Fitting a minibinder to a Deinococcus acetyltransferase

The surface covered here belongs to a GCN5-related N-acetyltransferase from Deinococcus. It takes in a loop bearing a tyrosine, an acidic turn at the end of a strand, and a helical stretch with an exposed histidine and tryptophan. A helical minibinder of 93 residues lies across it. All structures and outcomes below come from computational prediction, and none has been tested experimentally.

Target sequence: MTLTVRRATSSDLPAILALLERAEMYTTSVTLAGDVTYLLGEVEGRPAAVLGLEYGEGAGLLRSFTVHPDDRGRGWSGRMLAEAYALLRARGCREVFLFSADEGAFWAHQGYQPVPPQELARRLPQAPQVQHALATGWLTGALAWHAPLPQ

Starting binder: MPKLKDLSPKSQKIMKKYRKKLFRQSKKFIKRHKNEPDLYDKFEKFLTFRLGQIFTEKEEFQEVMPVFLSIIEENKDSPEKLLEAIKKELGLE

Predicted starting complex, target first:
Amino acid sequence: MTLTVRRATSSDLPAILALLERAEMYTTSVTLAGDVTYLLGEVEGRPAAVLGLEYGEGAGLLRSFTVHPDDRGRGWSGRMLAEAYALLRARGCREVFLFSADEGAFWAHQGYQPVPPQELARRLPQAPQVQHALATGWLTGALAWHAPLPQ
Amino acid sequence: MPKLKDLSPKSQKIMKKYRKKLFRQSKKFIKRHKNEPDLYDKFEKFLTFRLGQIFTEKEEFQEVMPVFLSIIEENKDSPEKLLEAIKKELGLE
């Protein structure tokens, strides 16, 4: 089976939301509006993986990253990350950030280090997730991660 | 100390929609980290992020967070007590 990765359009939003819900993730702040990219991974036209990208100056923010539970263990997370990194490189980004509360071992293995969430917010002040974290007040209690963009 | 039942009707409705998912994720987190000396600090950060994903508006987020912070503070002596207190507050018994 071959994973095909493409940029989502607004017509893909229902599939993205369904995929996130099946992975027991939250869908309440997902948007395709503005300077936002969602990558959709498909196997024979069926949604199998998703990864959201938001942007700052010279930096990207990963969000909403999951592989469908039935498709895990096939290297698809690595494929999705590689595509995201290629997109960030094409935009001239040199650094990658994300919020994550529980997957620290996974991200450490990917070469990420913890960083103060205020540093993430400083680097990506226009990212919708950052604006949401500031507006609600959850930024200060969150865990943020950072890596240089892999070459 | 505030309880979920004392929050606005809007916050109670939002929590009712997500309470089972939040509990499953909390149970998994606590069980994974129960032998770690920083469990309670890690759980506070975990819960802050998850509640921020659930409560996307400032008013509801700010009134719900003290409920769970109080539960964590009152149950720092046992991961099992913490999990049961969360289950009870979410109305899942």
């Amino acid at each position: 089976m071959t994973l095909t990765v493409r940029r989502a359009t607004s017509s893909d939003l229902p599939a993205i939301l369904a995929l996130l819900e099946r992975a027991e993730m939250y869908t309440t702040s997902v948007t395709l509006a503005g300077d936002v990219t969602y990558l959709l991974g498909e196997v024979e036209g069926r949604p199998a993986a998703v990864l959201g990208l938001e942007y700052g100056e010279g930096a990207g923010l990963l969000r909403s990253f999951t592989v469908h539970p039935d498709d895990r263990g096939r290297g698809w997370s690595g494929r999705m990350l590689a595509e995201a990194y290629a997109l960030l490189r094409a935009r001239g980004c040199r650094e990658v950030f994300l919020f994550s509360a529980d997957e620290g071992a996974f991200w450490a293995h990917q070469g990420y280090q913890p960083v103060p969430p205020q540093e993430l917010a400083r680097r990506l002040p226009q990212a919708p997730q950052v604006q949401h974290a500031l507006a609600t007040g959850w930024l200060t209690g969150a865990l943020a991660w950072h890596a240089p963009l892999p070459q | 100390m505030p309880k979920l039942k004392d929050l606005s009707p809007k916050s109670q409705k939002i929590m009712k929609k997500y309470r089972k998912k939040l509990f499953r994720q909390s149970k998994k987190f606590i069980k994974r980290h129960k032998n770690e000396p920083d469990l309670y600090d890690k759980f506070e950060k975990f819960l802050t992020f998850r509640l921020g994903q659930i409560f996307t508006e400032k008013e509801e987020f700010q009134e719900v967070m003290p409920v769970f912070l109080s539960i964590i503070e009152e149950n720092k002596d046992s991961p099992e007590k913490l999990l049961e207190a969360i289950k009870k507050e979410l109305g899942l018994e």

Each variant is built on the working design, the best so far, and compared with it. Substitutions are always in the binder.

What do Q25I, R32K and F61I do? This variant scores far below the starting design. Isoleucine cannot make the hydrogen bonds that binder Gln25 offers to target Tyr26 and the Glu24 backbone. Ile61 keeps target Thr136 but loses Trp138, and Lys32 moves its salt bridge from target Asp102 to Glu103. Any of these could contribute.

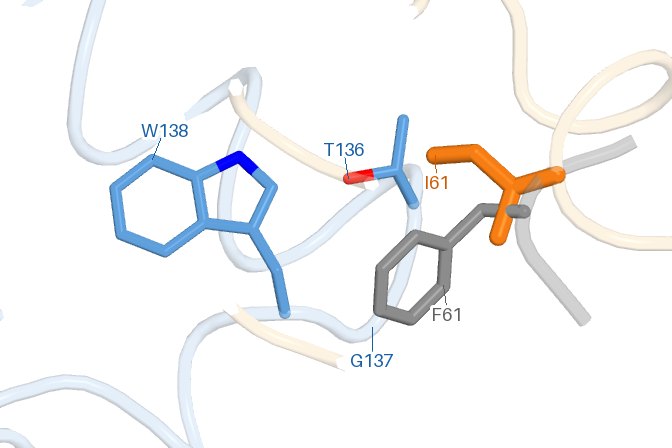
F61I beside target Thr136, Gly137 and Trp138, with the old side chain gray, the new one orange and target residues blue. Each close-up shows one of several predicted models, with close polar atoms joined by dashes; a bond that most other predictions lack is treated as absent in the text.

How about Y18N and L22F, in the first helix? Predicted affinity is higher, and this becomes the working design. Asn18 gives up the tyrosine's packing against target Tyr26 and Thr28, while Phe22, like the leucine, only grazes Tyr26. Farther off, binder Thr56 gains a backbone hydrogen bond with target Thr136. The local contacts do not explain the gain.

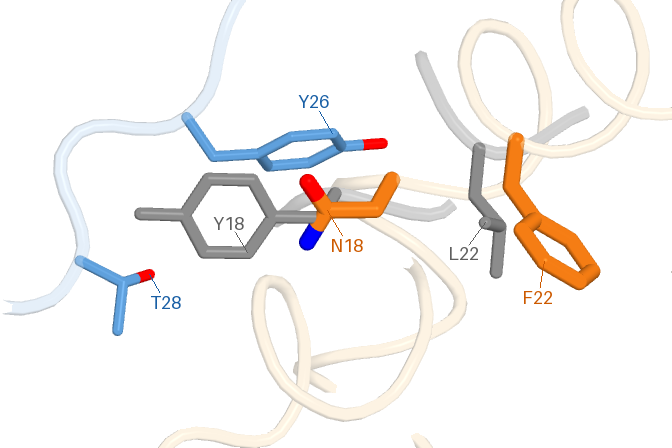
Y18N and L22F with target Tyr26 and Thr28.

What happens with K21M, F49L, Q53K and F55L? The modelled interaction gets much weaker. Contacts hardly change: Met21 and Lys53 still rest on target Tyr26, Leu49 still meets Phe99, Ala101 and Trp138, and position 55 remains marginal. Leucine may fill the space at 49 less well than a ring, but the cause is unclear.

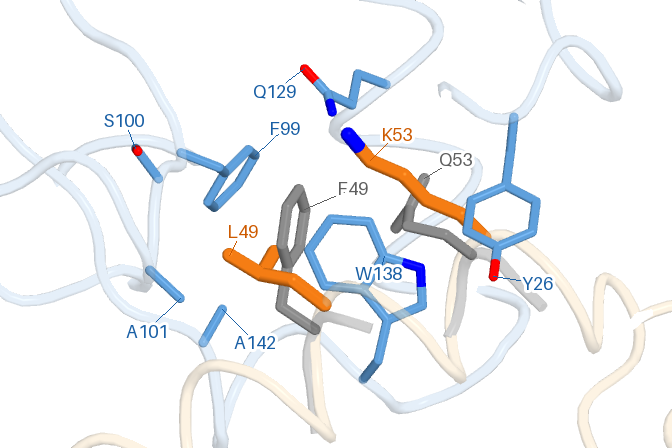
F49L and Q53K among target residues including Tyr26, Phe99, Ala101 and Trp138.

Where do K10S, T48I and T56E lead? The variant scores above the working design, so all three are carried forward. Position 10 has no lasting target contact. Ile48 puts a more hydrophobic side chain against target Trp138 and Gly141. Glu56, in the loop after the second helix, keeps its contacts with target Thr28 and His132 and adds a hydrogen bond to the Ser29 backbone, though the bond to Thr136 goes. Either interface change could help.

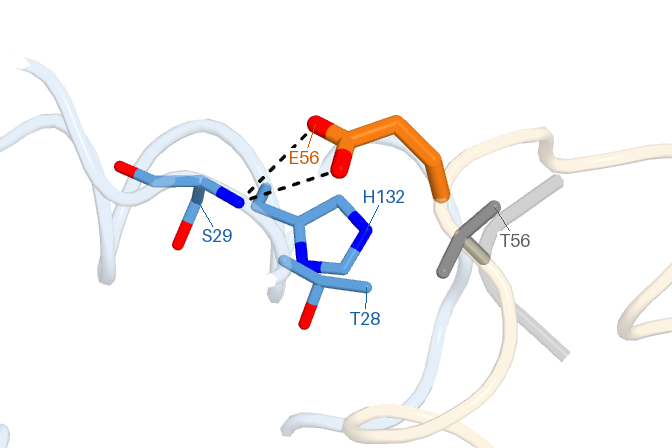
T56E with target Thr28, Ser29 and His132.

What follows from K3R, F22L, E56G and E57S? Predicted affinity is far lower. Position 3 is off the interface, and 22 and 57 are peripheral before and after. Gly56, with no side chain, loses the target Ser29 bond and only brushes Thr28 and His132. Binder Lys58 and Phe61 also slip off target Thr136, which suggests a loosened loop.

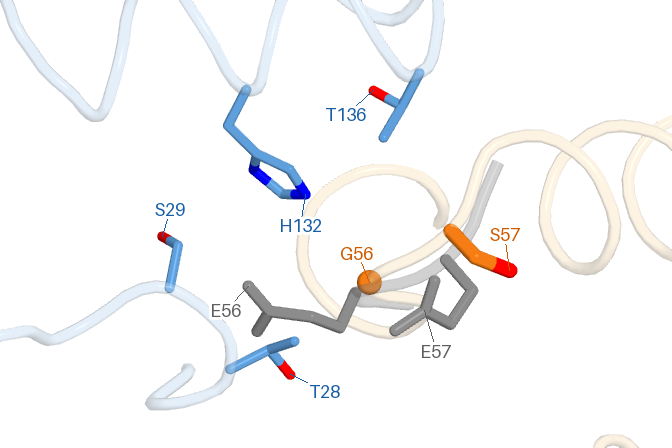
E56G and E57S near target Thr28, Ser29, His132 and Thr136.

How do Q25H, K31E, F61Y and Q62D fare? Together they are superior by the score and join the working design. His25 still hydrogen bonds and packs with target Tyr26, though it drops the Glu24 backbone bond. Tyr61 keeps a ring against target Thr136 and Trp138, while positions 31 and 62 make little or no contact. Binder Gly52 gains a backbone hydrogen bond with target Thr28. No single substitution can be credited.

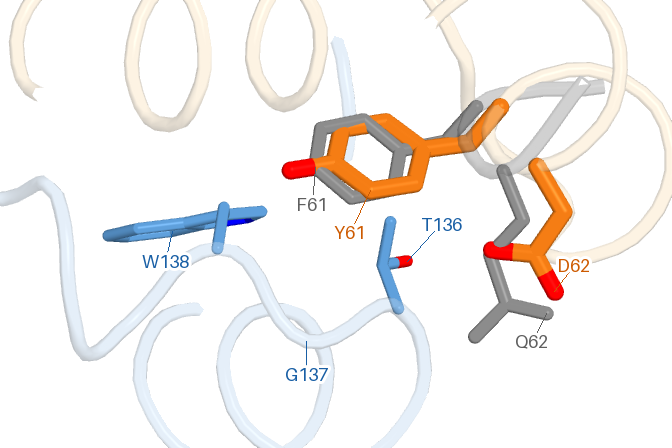
F61Y and Q62D with target Thr136, Gly137 and Trp138.

What about H25Y, F29Y, Q53E and I54V? The result scores far below the working design. Tyr25 bonds to the target's Glu24 backbone instead of Tyr26, while the other three keep their partners. Binder Gly52 and Glu56 lose their hydrogen bonds with target Thr28, Ser29 and His132, so the damage may lie in a shift of the neighboring backbone.

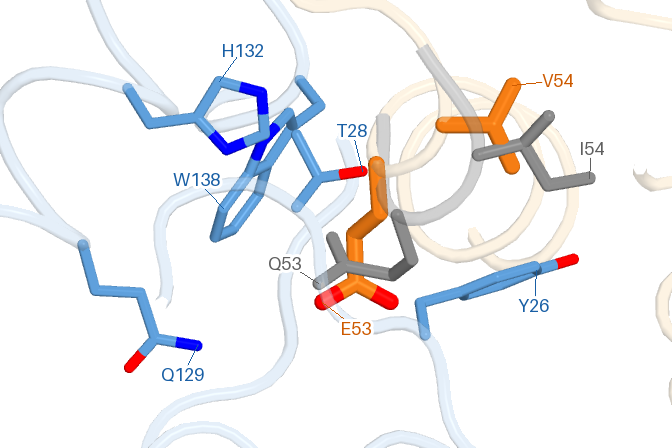
Q53E and I54V with target residues including Tyr26, Thr28 and Trp138.

What is the effect of E56G, K58D and D62E? The modelled interaction weakens sharply. Gly56 again loses its bonds with target Ser29 and His132, Asp58 barely reaches Thr136, and Glu62 has no stable contact. Binder Tyr61 also leaves target Trp138. Both glycine variants point toward a role for the side chain at 56, though neither isolates it.

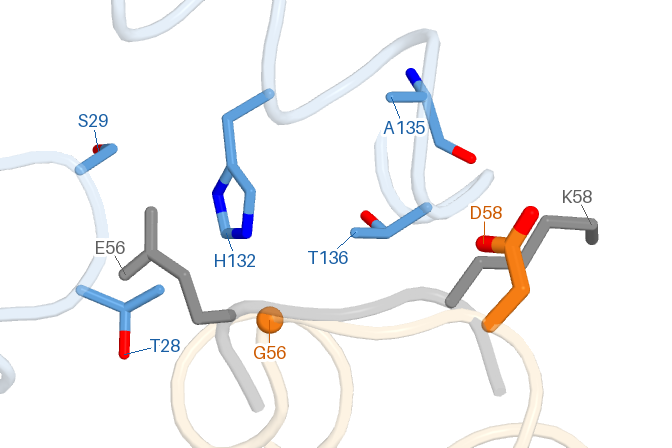
E56G and K58D near target Thr28, Ser29, His132, Ala135 and Thr136.

How does the design respond to G52Y, I54F and E56D? It is far inferior by the score. The model finds no reliable placement for the binder, so new contacts cannot be read. Binder Gly52 had its backbone against target Thr28, where a tyrosine plausibly has no room. A bulkier residue beside target Tyr26 and a shorter reach toward Ser29 may also matter.

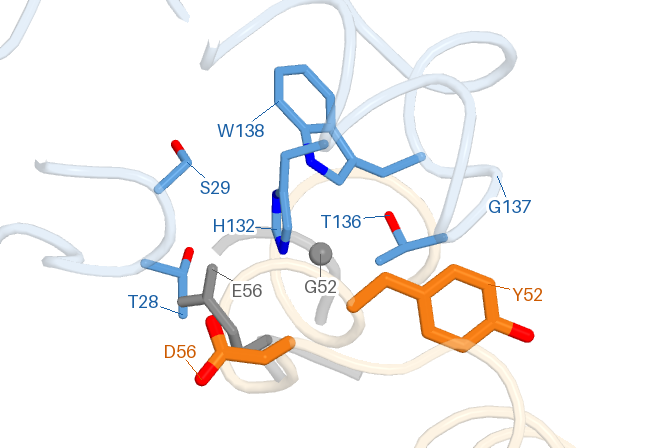
G52Y and E56D with target residues including Thr28, Ser29, His132 and Trp138.

What comes of K21R, F29S and Y61P? Predicted affinity drops steeply. Arg21 preserves the lysine's contacts, including its salt bridge with target Glu21. The other substitutions remove rings: binder Ser29 no longer rests on target Asp102, and Pro61 loses Trp138 and scarcely meets Thr136. Proline may also distort the third helix.

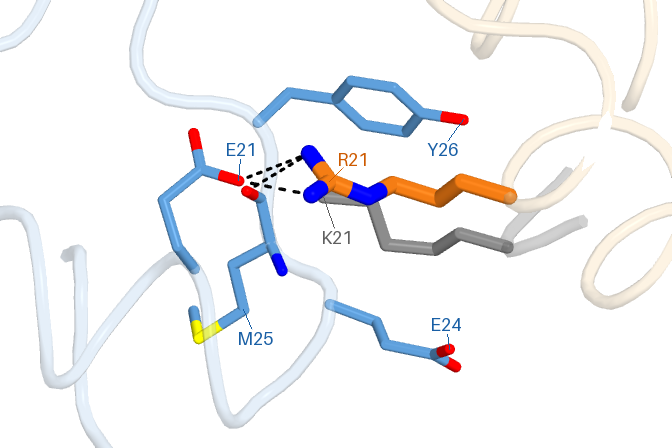
K21R with target Glu21, Glu24, Met25 and Tyr26.

And K42W, F49Y and K58R? This variant scores below the working design. Tyr49 keeps the phenylalanine's partners, among them target Ala101 and Trp138, and Arg58 stays on Thr136. Trp42, being uncharged, forfeits the salt bridge with target Glu103. That is the visible loss, although the new hydroxyl at 49 could also cost something.

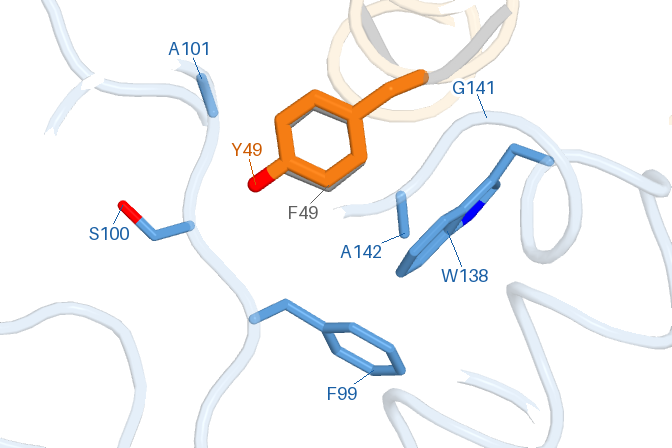
F49Y among target Phe99, Ser100, Ala101, Trp138, Gly141 and Ala142.

What do F29I, F55L, E56K and K58P bring? The modelled interaction is much weaker. Ile29 only skims target Asp102, and Pro58 moves from Thr136 to Ala135. Leu55 keeps its backbone bond with target His132. Lys56 still packs on target Thr28 but loses the Ser29 bond, perhaps because an amine cannot accept a hydrogen bond as a carboxylate does.

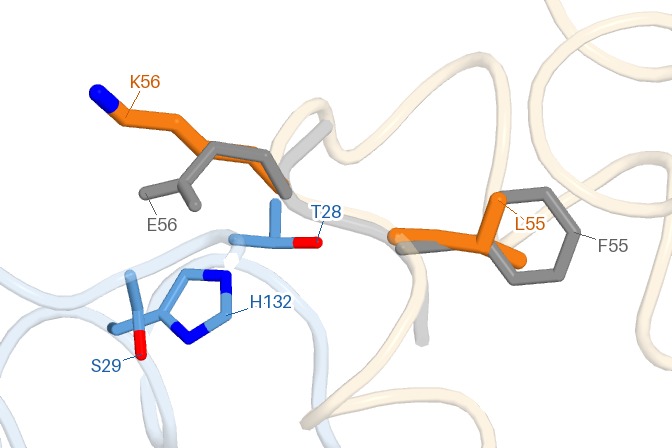
E56K and F55L with target Thr28, Ser29 and His132.

How do K45M, Q53E, F55Y and E56Q compare? They score far below the working design. Met45 stays on target Gly141, and Tyr55 stays bonded to His132. Glu53 loses its backbone bond with target Thr28, as does nearby Gly52, and Gln56 touches target Ser29 without bonding to it. Even similarly shaped side chains seem able to unsettle this region.

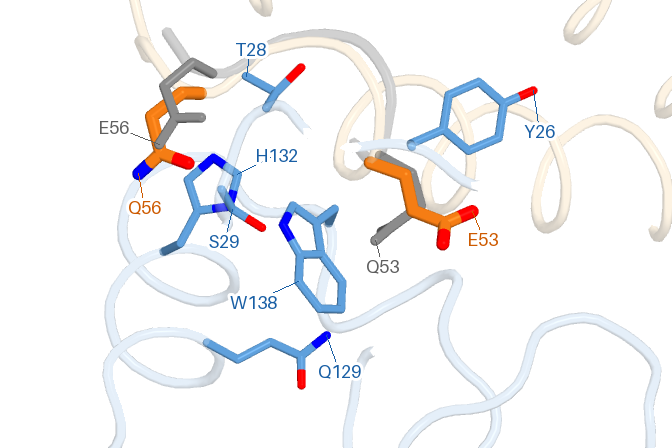
E56Q and Q53E with target residues including Tyr26, Thr28, Ser29 and His132.

What happens with K42N, K45H, G52M and E56L? The variant is far inferior by the score. No dependable binding arrangement emerges. The replaced residues had met target Glu103, Gly141, Thr28, Ser29 and His132. Crowding at 52 is again a reasonable suspect, but both variants that enlarge it also replace binder Glu56.

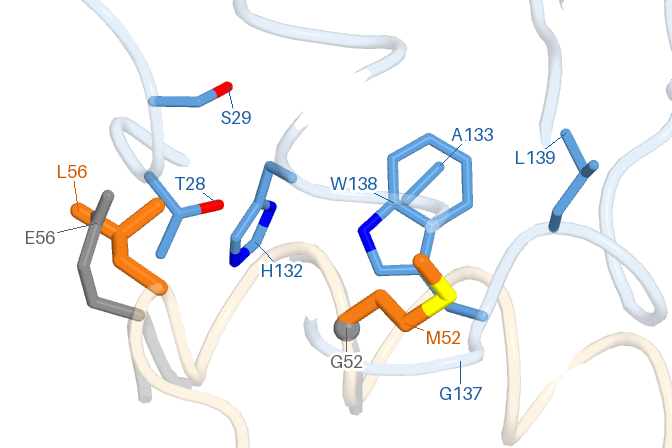
E56L and G52M, laid onto the earlier design's pose, with target residues including Thr28, Ser29, His132 and Trp138.

What about K42L with Q53Y? Predicted affinity is much lower. Leu42 cannot form the salt bridge with target Glu103. Tyr53 retains the contacts with target Tyr26 and Thr28, but binder Phe29 and Arg32 lose their hold on target Asp102, and Phe46 leaves Ala101. The larger ring may be nudging the binder off that turn.

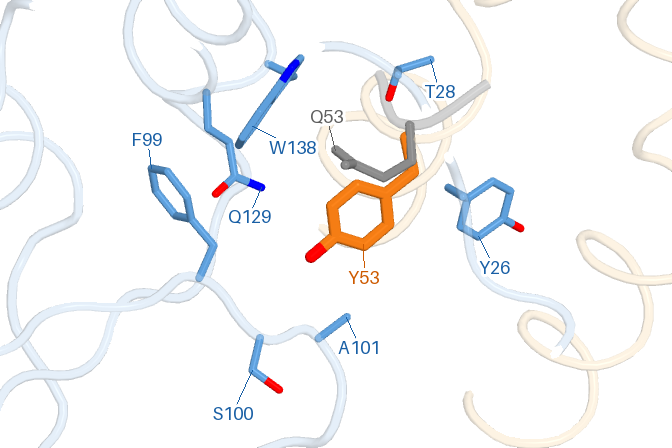
Q53Y among target residues including Tyr26, Thr28, Ala101 and Trp138.

The best design overall carries K10S, Y18N, L22F, Q25H, K31E, T48I, T56E, F61Y and Q62D. It scores far above the start, and its interface is predicted with confidence.

Final binder: MPKLKDLSPSSQKIMKKNRKKFFRHSKKFIERHKNEPDLYDKFEKFLIFRLGQIFEEKEEYDEVMPVFLSIIEENKDSPEKLLEAIKKELGLE

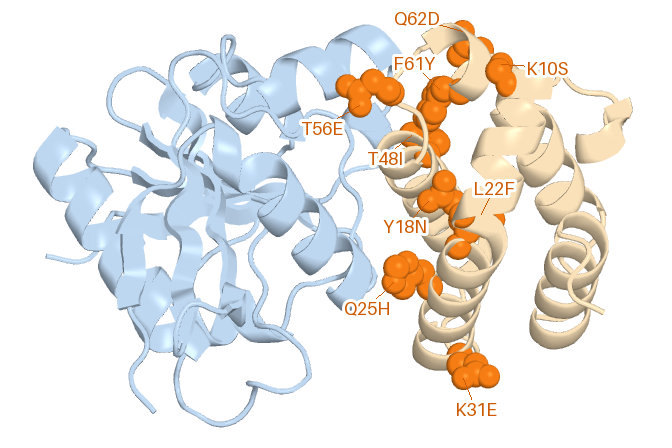
The final complex, with the target pale blue, the binder pale orange and side chains that differ from the start as orange spheres.

So what does this target want? Because substitutions came in groups, the lessons are inferences. The predictions favor surrounding target Tyr26 with binder Lys21, Arg50, Gln53 and Ile54, plus a hydrogen-bonding residue such as histidine at 25. Around target Trp138, they favor hydrophobic packing from Ile48 and Phe49 and an aromatic ring at 61. Basic residues at 21, 24, 32 and 42 suit target Glu21, Glu24, Asp102 and Glu103, with binder Phe29 and His33 also holding Asp102.

Along target Thr28, Ser29 and His132, the predictions favor a close backbone fit, with glycine at binder position 52, glutamine at 53 and glutamate at 56. They argue against bulk at 52, glycine at 56, proline in the third helix, removing the rings at 29 and 61, and giving up the positive charge at 42.